Biochemist: What surface does this minibinder cover on its target, a bacterial DNA primase?

The target sequence is: MREMFCRDFHDTYIETSQSGKGLHIFAKGKIAYNFNNQIEKVEMYQNNRCIAMTGNSVDGTLNNIIDKQKEIDKYYECFEPKKSIREQIKAYQSDNDSLPDAPKIIETMCKHNIKAKGLFEGTISSGDASKDDFLLLLLMNSYTHGNEILMKDIFLKSALNRIDDKSKRKNEAAYIRYLEDSIKKAIRYGNQRYWDYNYHRKSVGDSRD

The starting binder is: MPKDFRDAVLQALAGGYEAVVDPSINALVVRKPGDPEFLPPLDLDKDLPPARNSKDGNVVFIEIKD

Folding the sequences together gives this model.
């Protein structure tokens, strides 16, 4: 089994597990569902799992993660244990319900992005308030999954919020429109890869062998 | 700036960090050993030099246990 995977995936990044007996294969592509085939001892994940890297790359493999969609499809079909439709629906619904409340989003964003923390707390400034606003909204997009209501709520809680500064603003409605337009722009131009709140804590320990 | 993905992993490990791939955000993240909290992510599409593998964003992790 190990030889078959190495032959078909040699042109992407492969490393050995910490024990040296397993393989960690990383390839660009998509799958319909994560799975763990405990009988064949083959697993595939595109989310809800973090992998601790060993750096023990397999000789003759590549230094970058390469598109291997054809090989992924071949091995997905071979090893995916055909889950019941009910189990598939539950997995889908769990992913859609994964957003926490605004305090948890703020905590996570500020913990994992030092620039976002500095902007949110007001300890970092470019000297241009509009640029700082937009950068915070861009960074926030991943953690709010592009939810305009959450982004507005969180921004209004930041040190960058100027809605109550009557000396610098002529009209509250104009400020809210500016903020809403900036949010839509940040969603449009922001990274569409969203933070997964449910996966990090479960999967990191599992990738160690 | 690491030269490629493998170099990014090895630089992090040499610096005494745990290096972790998160497929859901297409990122390599690092943390101090024993710390449950991750440091700011390295975006595999944006922060690595021209990796042709970075266009479409999804990373699939395949594990073979023996």
């Amino acid at each position: 089994m190990r030889e078959m995977f190495c032959r078909d995936f040699h042109d992407t990044y492969i490393e050995t597990s910490q024990s040296g007996k397993g393989l960690h294969i990383f390839a660009k592509g998509k799958i319909a569902y994560n799975f763990n085939n405990q009988i064949e001892k083959v697993e595939m994940y595109q989310n809800n799992r973090c992998i601790a890297m060993t750096g023990n790359s397999v000789d003759g493999t590549l230094n970058n993660i390469i598109d291997k969609q054809k090989e992924i499809d071949k091995y997905y079909e071979c090893f995916e244990p055909k889950k019941s439709i009910r189990e598939q629906i539950k997995a889908y619904q769990s992913d859609n319900d994964s957003l926490p409340d605004a305090p948890k989003i703020i905590e996570t964003m500020c913990k994992h992005n030092i620039k976002a923390k500095g902007l949110f707390e007001g300890t970092i400034s470019s000297g241009d308030a509009s640029k700082d606003d937009f950068l915070l909204l861009l960074l926030m997009n991943s953690y709010t999954h592009g939810n305009e209501i959450l982004m507005k709520d969180i921004f209004l809680k930041s040190a960058l919020n100027r809605i109550d500064d009557k000396s610098k603003r002529k009209n509250e409605a104009a400020y809210i429109r500016y903020l809403e337009d900036s949010i839509k722009k940040a969603i449009r131009y922001g990274n569409q890869r969203y933070w997964d709140y449910n996966y990090h804590r479960k999967s990191v320990g599992d990738s160690r062998d | 700036m690491p030269k490629d993905f493998r170099d990014a992993v090895l630089q992090a490990l040499a610096g005494g960090y745990e290096a972790v791939v998160d497929p859901s955000i297409n990122a390599l993240v690092v943390r101090k050993p024993g710390d449950p909290e991750f440091l700011p992510p390295l975006d595999l599409d944006k922060d690595l030099p021209p990796a042709r593998n970075s266009k479409d964003g999804n990373v699939v992790f395949i594990e073979i246990k023996d």

Structural biologist: It covers several beta strands, their adjoining loops and a few helix residues. Every structure and binding outcome here is computed, not measured.

Biochemist: The first round makes the binder replacements E18->Y and E63->R. E18, in strand 1, has no steady target contact. E63, in strand 3, touches target H24 and forms a salt bridge with R49, but sits near the like-charged E43. Is the variant stronger or weaker than the start?

Structural biologist: Weaker, by prediction, so the start stays. R63 forms a salt bridge with target E43, but the pose shifts, and binder D4 and F5 lose hydrogen bonds to the target loop around N63. Neither replacement can be blamed alone.

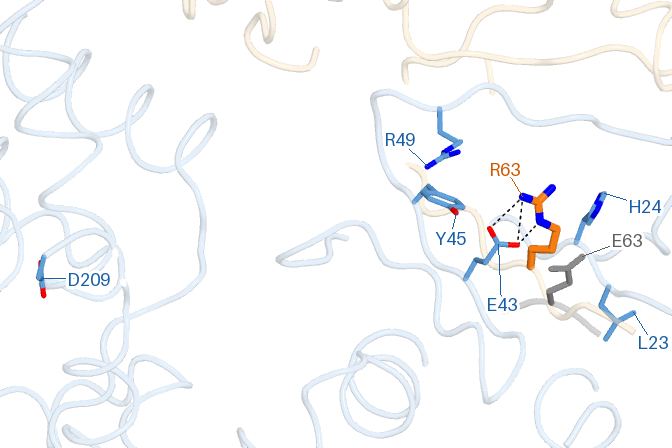
E63->R is shown with the old side chain gray, the new one orange, and target residues including H24, E43 and R49 blue. Each close-up shows one of several predicted models, with close polar atoms joined by dashes; some don't hold up in repeat predictions, and the text doesn't count them.

Biochemist: Next come F5->I and E18->Q. Binder F5, in helix 1, rests against target Y13, M53 and I65, while E18 has no partner. Is this a better binder?

Structural biologist: No, it is predicted to be poorer and is dropped. The pose shifts, neither new residue holds a contact, and binder D4 and R6 lose hydrogen bonds. The aromatic ring probably seats the helix, though its effect is not isolated.

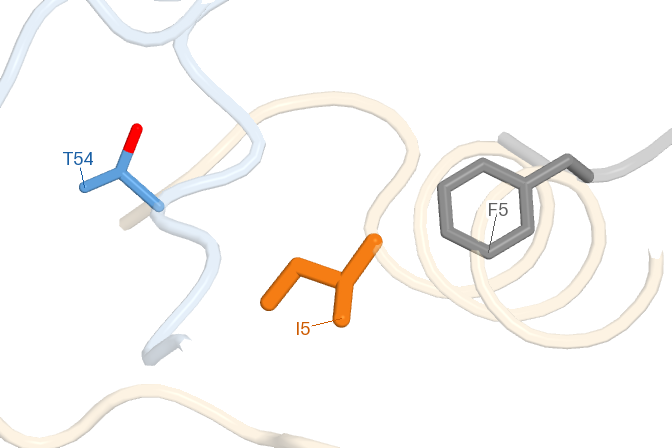
F5->I is shown with target T54, the old binder laid onto the new pose.

Biochemist: A51->T and N58->K both lie in a binder loop. A51 has no steady contact, and N58 shares a backbone hydrogen bond with target G29. Is this a gain-of-binding variant?

Structural biologist: Yes, it gains predicted binding and becomes the best design so far. In a shifted pose, T51 touches target N64 and I66 and hydrogen-bonds to the I65 backbone, while K58 keeps the G29 bond. Threonine's hydroxyl and methyl groups plausibly help, but either replacement could contribute.

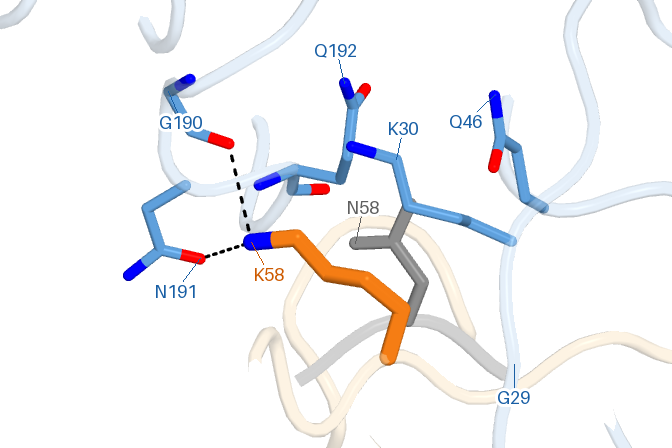
N58->K is shown with target G29, K30 and Q46.

Biochemist: On that design, take L28->Q and E63->N. L28, in strand 2, grazes target M53, and E63 pairs with target R49 beside E43. Would this mature affinity?

Structural biologist: No, modelled affinity erodes, so neither is kept. N63 hydrogen-bonds to target E43, but the salt bridge is gone, Q28 has no steady contact, and the binder sits differently. Losing either the charge pair or the hydrophobic leucine could be responsible.

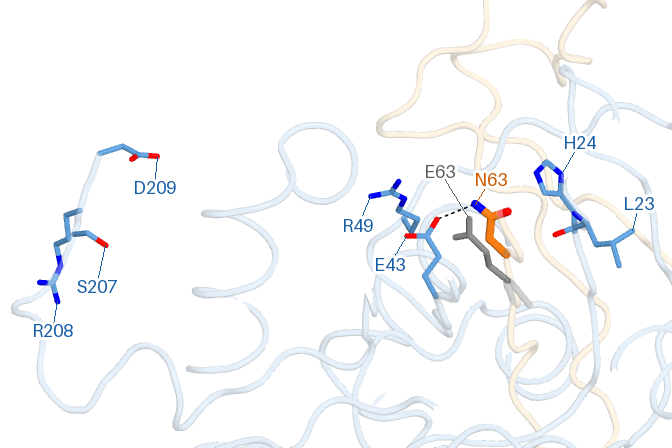
E63->N is shown with target H24, E43 and R49.

Biochemist: Binder D4, just before helix 1, leans on target N63. Does D4->A weaken the interaction?

Structural biologist: Yes, the predicted interaction weakens greatly, and D4 stays. A4 only brushes target L62 and N64, and binder F61 loses contact with target R49. Aspartate may hold the start of the helix against this polar loop in a way that a methyl group cannot.

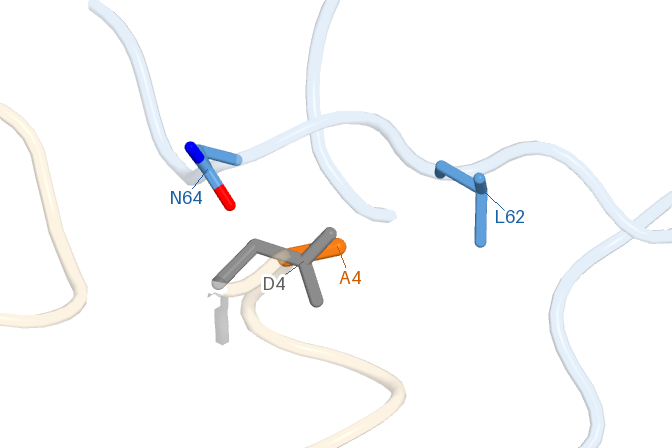
D4->A is shown with target L62 and N64, the old binder laid onto the new pose.

Biochemist: What about V20->I with L44->Y? V20, in strand 1, touches target C50, and loop residue L44 skims target K28 and I65. Stronger or weaker?

Structural biologist: Neither: it is predicted to be about level with the best design so far, which stands. I20 extends to target A52 and V204, while Y44 holds no contact and binder D45 loses its salt bridge to target K28. The gains and losses may cancel.

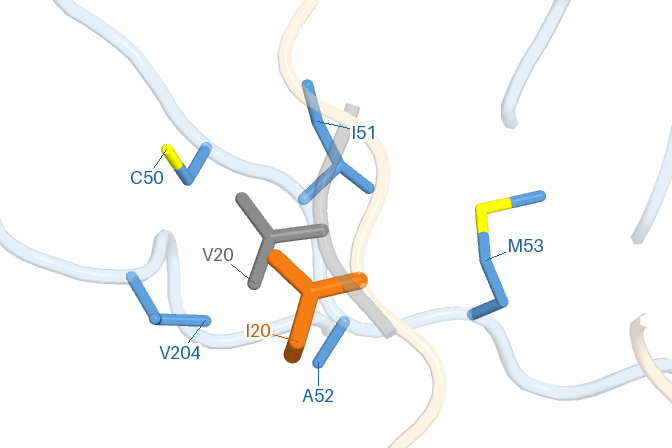
V20->I is shown with target C50, A52 and V204.

Biochemist: This round pairs L44->S, at that lightly touching position, with V60->R. V60, in strand 3, bonds to the backbone of target A27 and nestles among G29, K30, I31 and I72. Does this version bind better?

Structural biologist: No, it is computed to be far poorer and is set aside. R60 adds hydrogen bonds to target G29 and Q46, but binder P23, D45 and I64 lose their respective contacts with target I51, K28 and I25. A long, charged side chain may fit this partly hydrophobic site badly, although S44 could share the blame.

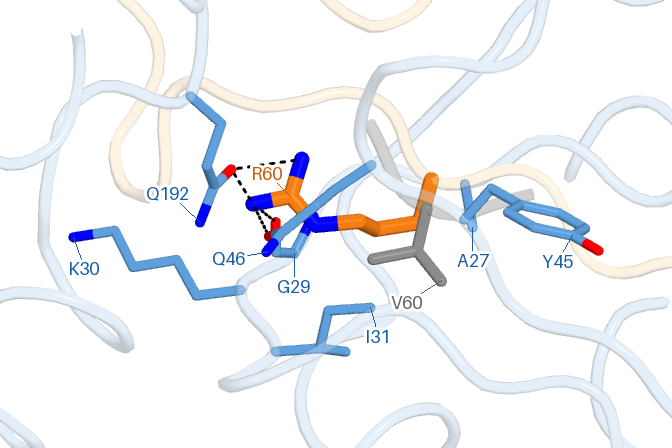
V60->R is shown with target A27, G29, I31 and Q46.

Biochemist: P23, in the loop after the binder's strand 1, lies against target Q46 and I51. Should P23->K count as a gain of binding?

Structural biologist: No, it loses a great deal of predicted binding, so proline remains. K23 touches target Q46, N47 and R49 and makes a backbone bond with R49, but gives up I51. Binder S24, D45 and F61 also lose contacts. Proline's rigid, nonpolar ring probably shapes the turn and suits the target's isoleucine.

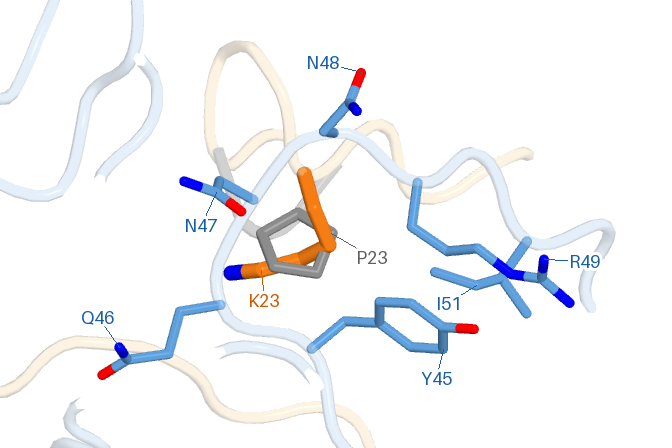
P23->K is shown with target Q46, N47, R49 and I51.

Biochemist: Binder V59, in strand 3, sits against target F26, K28 and I65. Would V59->E be an affinity-maturing replacement?

Structural biologist: No, expected affinity falls, and valine stays. E59 makes only glancing contacts, including target K28 and I65, and no longer meets F26. Binder F61 and I64 lose some packing too. A carboxylate likely suits this hydrophobic patch poorly, even with a lysine nearby.

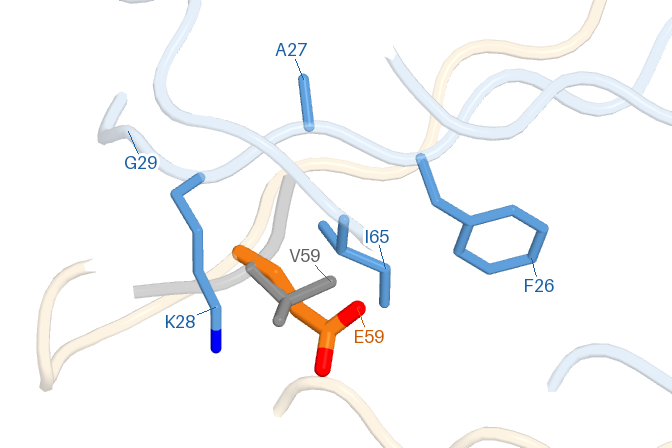
V59->E is shown with target F26, K28 and I65, the old binder laid onto the new pose.

Biochemist: Now consider F5->E with V60->F. Binder F5 covers target Y13, M53 and I65, while V60 fills the site by target I31 and I72. Does the pair weaken the interaction?

Structural biologist: Yes, severely in the prediction, and it is not kept. No reliable bound arrangement emerges, so new contacts cannot be assigned. Charge on a hydrophobic patch and excess bulk at position 60 are both plausible causes.

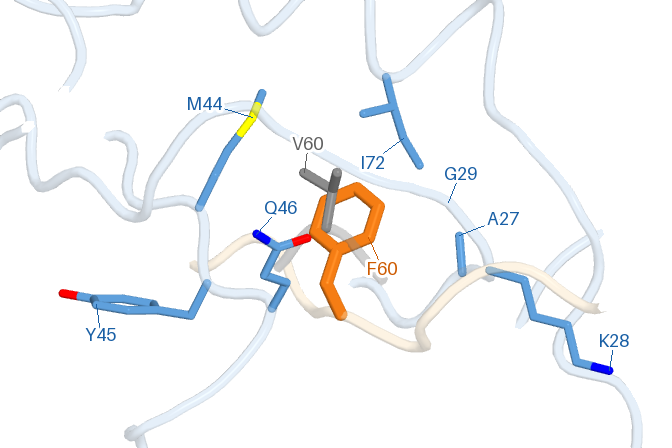
V60->F is shown with target A27, G29, M44 and I72.

Biochemist: A19, in the binder's strand 1, touches target M53 and pairs with its backbone. Is A19->L stronger or weaker than the best design so far?

Structural biologist: Much weaker, as modelled, so alanine stays. L19 keeps both interactions, while binder L13 gains target T54 and binder F61 loses target R49. These contacts do not explain so large a drop, though leucine may be too bulky here.

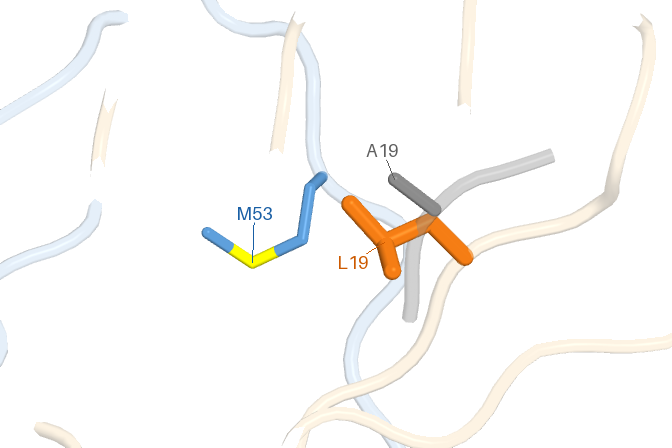
A19->L is shown with target M53.

Biochemist: E63->H comes alone, replacing the glutamate that pairs with target R49 and neighbors E43. Is that a better binder?

Structural biologist: No, the two are predicted to be on par, and E63 remains. H63 hydrogen-bonds to target E43 and touches H24 and S207, while binder K65 gains a hydrogen bond to target N36. These additions and the relief of repulsion may just offset the lost salt bridge.

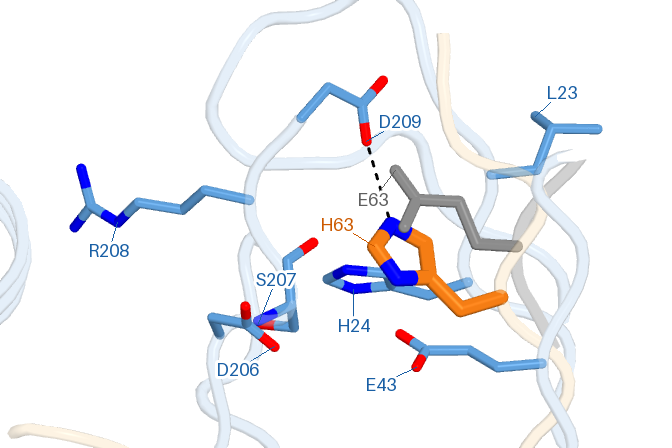
E63->H is shown with target H24, E43 and S207.

Biochemist: Binder F38 is a loop residue without a steady target contact. Is F38->Y a gain-of-binding variant?

Structural biologist: Yes, computed binding improves, and Y38 joins T51 and K58 in the best design so far. The tyrosine has no lasting contact either, so the interface does not explain the gain. Binder F61 loses target R49 here too, which suggests that this loss alone does not account for the earlier drops.

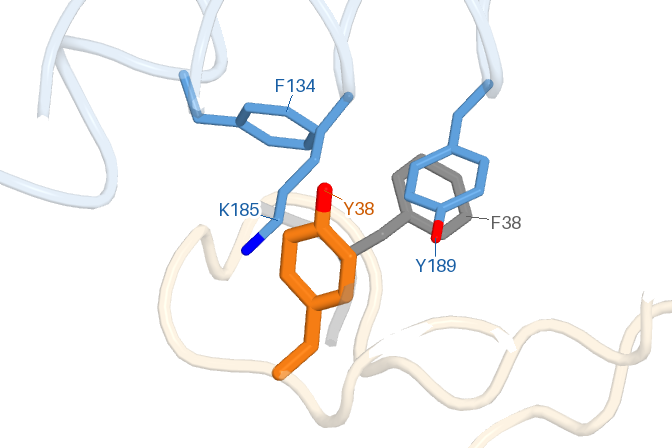
F38->Y is shown with target F134, K185 and Y189, the old binder laid onto the new pose.

Biochemist: Nearby binder loop residue P36 also lacks a steady partner. Does P36->N weaken the interaction?

Structural biologist: No, the modelled interaction is essentially unaffected, and proline is retained. The asparagine makes no consistent target contact, which may be why the exchange matters so little.

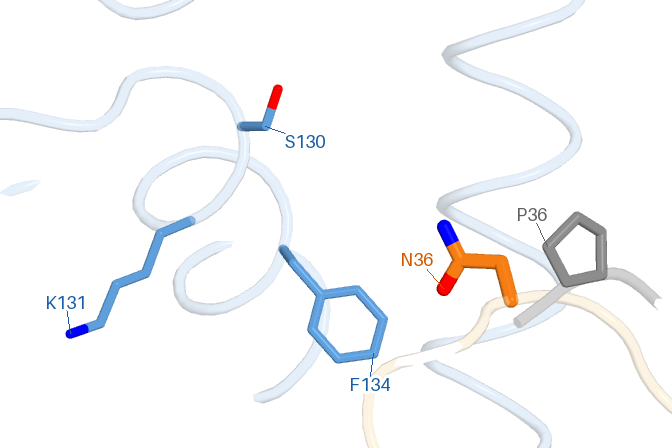
P36->N is shown with target S130, K131 and F134.

Biochemist: Take V20->F with F61->A. V20 touches target C50. F61, in strand 3, lies against target H24, F26, Y45 and I51 and bonds to the Y45 backbone. Stronger or weaker?

Structural biologist: Stronger, by prediction, and both are carried forward. F20 spreads across target C50, I51, A52 and D206. A61 keeps the backbone bond and still meets target F26 and I51. Binder E63 trades target H24 for I51, while binder L13 gains target T54 and binder I64 loses target I25. Broader packing at 20 may help, as may less bulk at 61, but their effects are not separated.

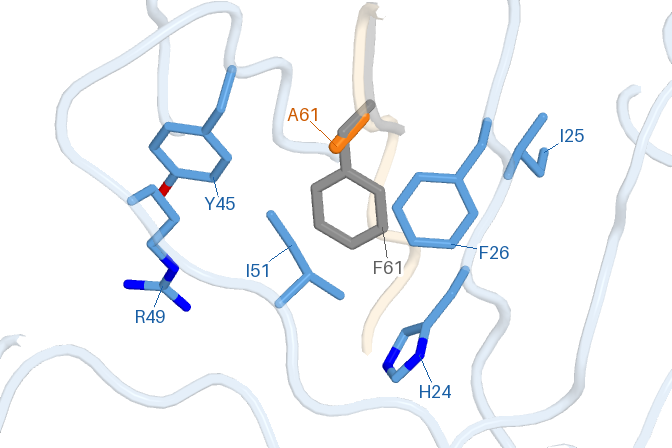
F61->A is shown with target H24, F26, Y45 and I51.

Biochemist: Which design ranks highest overall?

Structural biologist: The one carrying V20->F, F38->Y, A51->T, N58->K and F61->A. It is predicted to bind far better than the start, with a confidently modelled interface.

Its sequence is: MPKDFRDAVLQALAGGYEAFVDPSINALVVRKPGDPEYLPPLDLDKDLPPTRNSKDGKVVAIEIKD

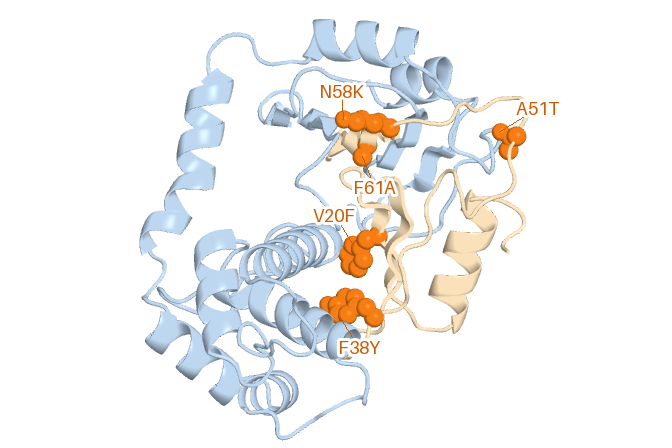
The whole final complex is shown with the target pale blue, the binder pale orange, and side chains that differ from the start as orange spheres.

Biochemist: What does this target want from a binder?

Structural biologist: The predictions favor backbone pairing through binder strands 1 and 3, supported by well-fitted nonpolar side chains. That means small A19, valines at 59 and 60, and aromatic F20 together with small A61. Binder V21, I62 and I64 also supply packing, though no round varies them. Outside the strands, the favored binder has D4 against target N63, aromatic F5 over target Y13, M53 and I65, and P23 beside target I51. Binder T51 and K58 are favored as a pair, and Y38 for no evident reason.

The predictions disfavor leucine at 19, alanine at 4, lysine at 23 and glutamate at 59. Charge at 5 and long or bulky residues at 60 also look risky, on evidence from paired replacements. Position 63 accepts glutamate or histidine, and removing its like-charge pairing with target E43 brings no predicted gain in any variant tried.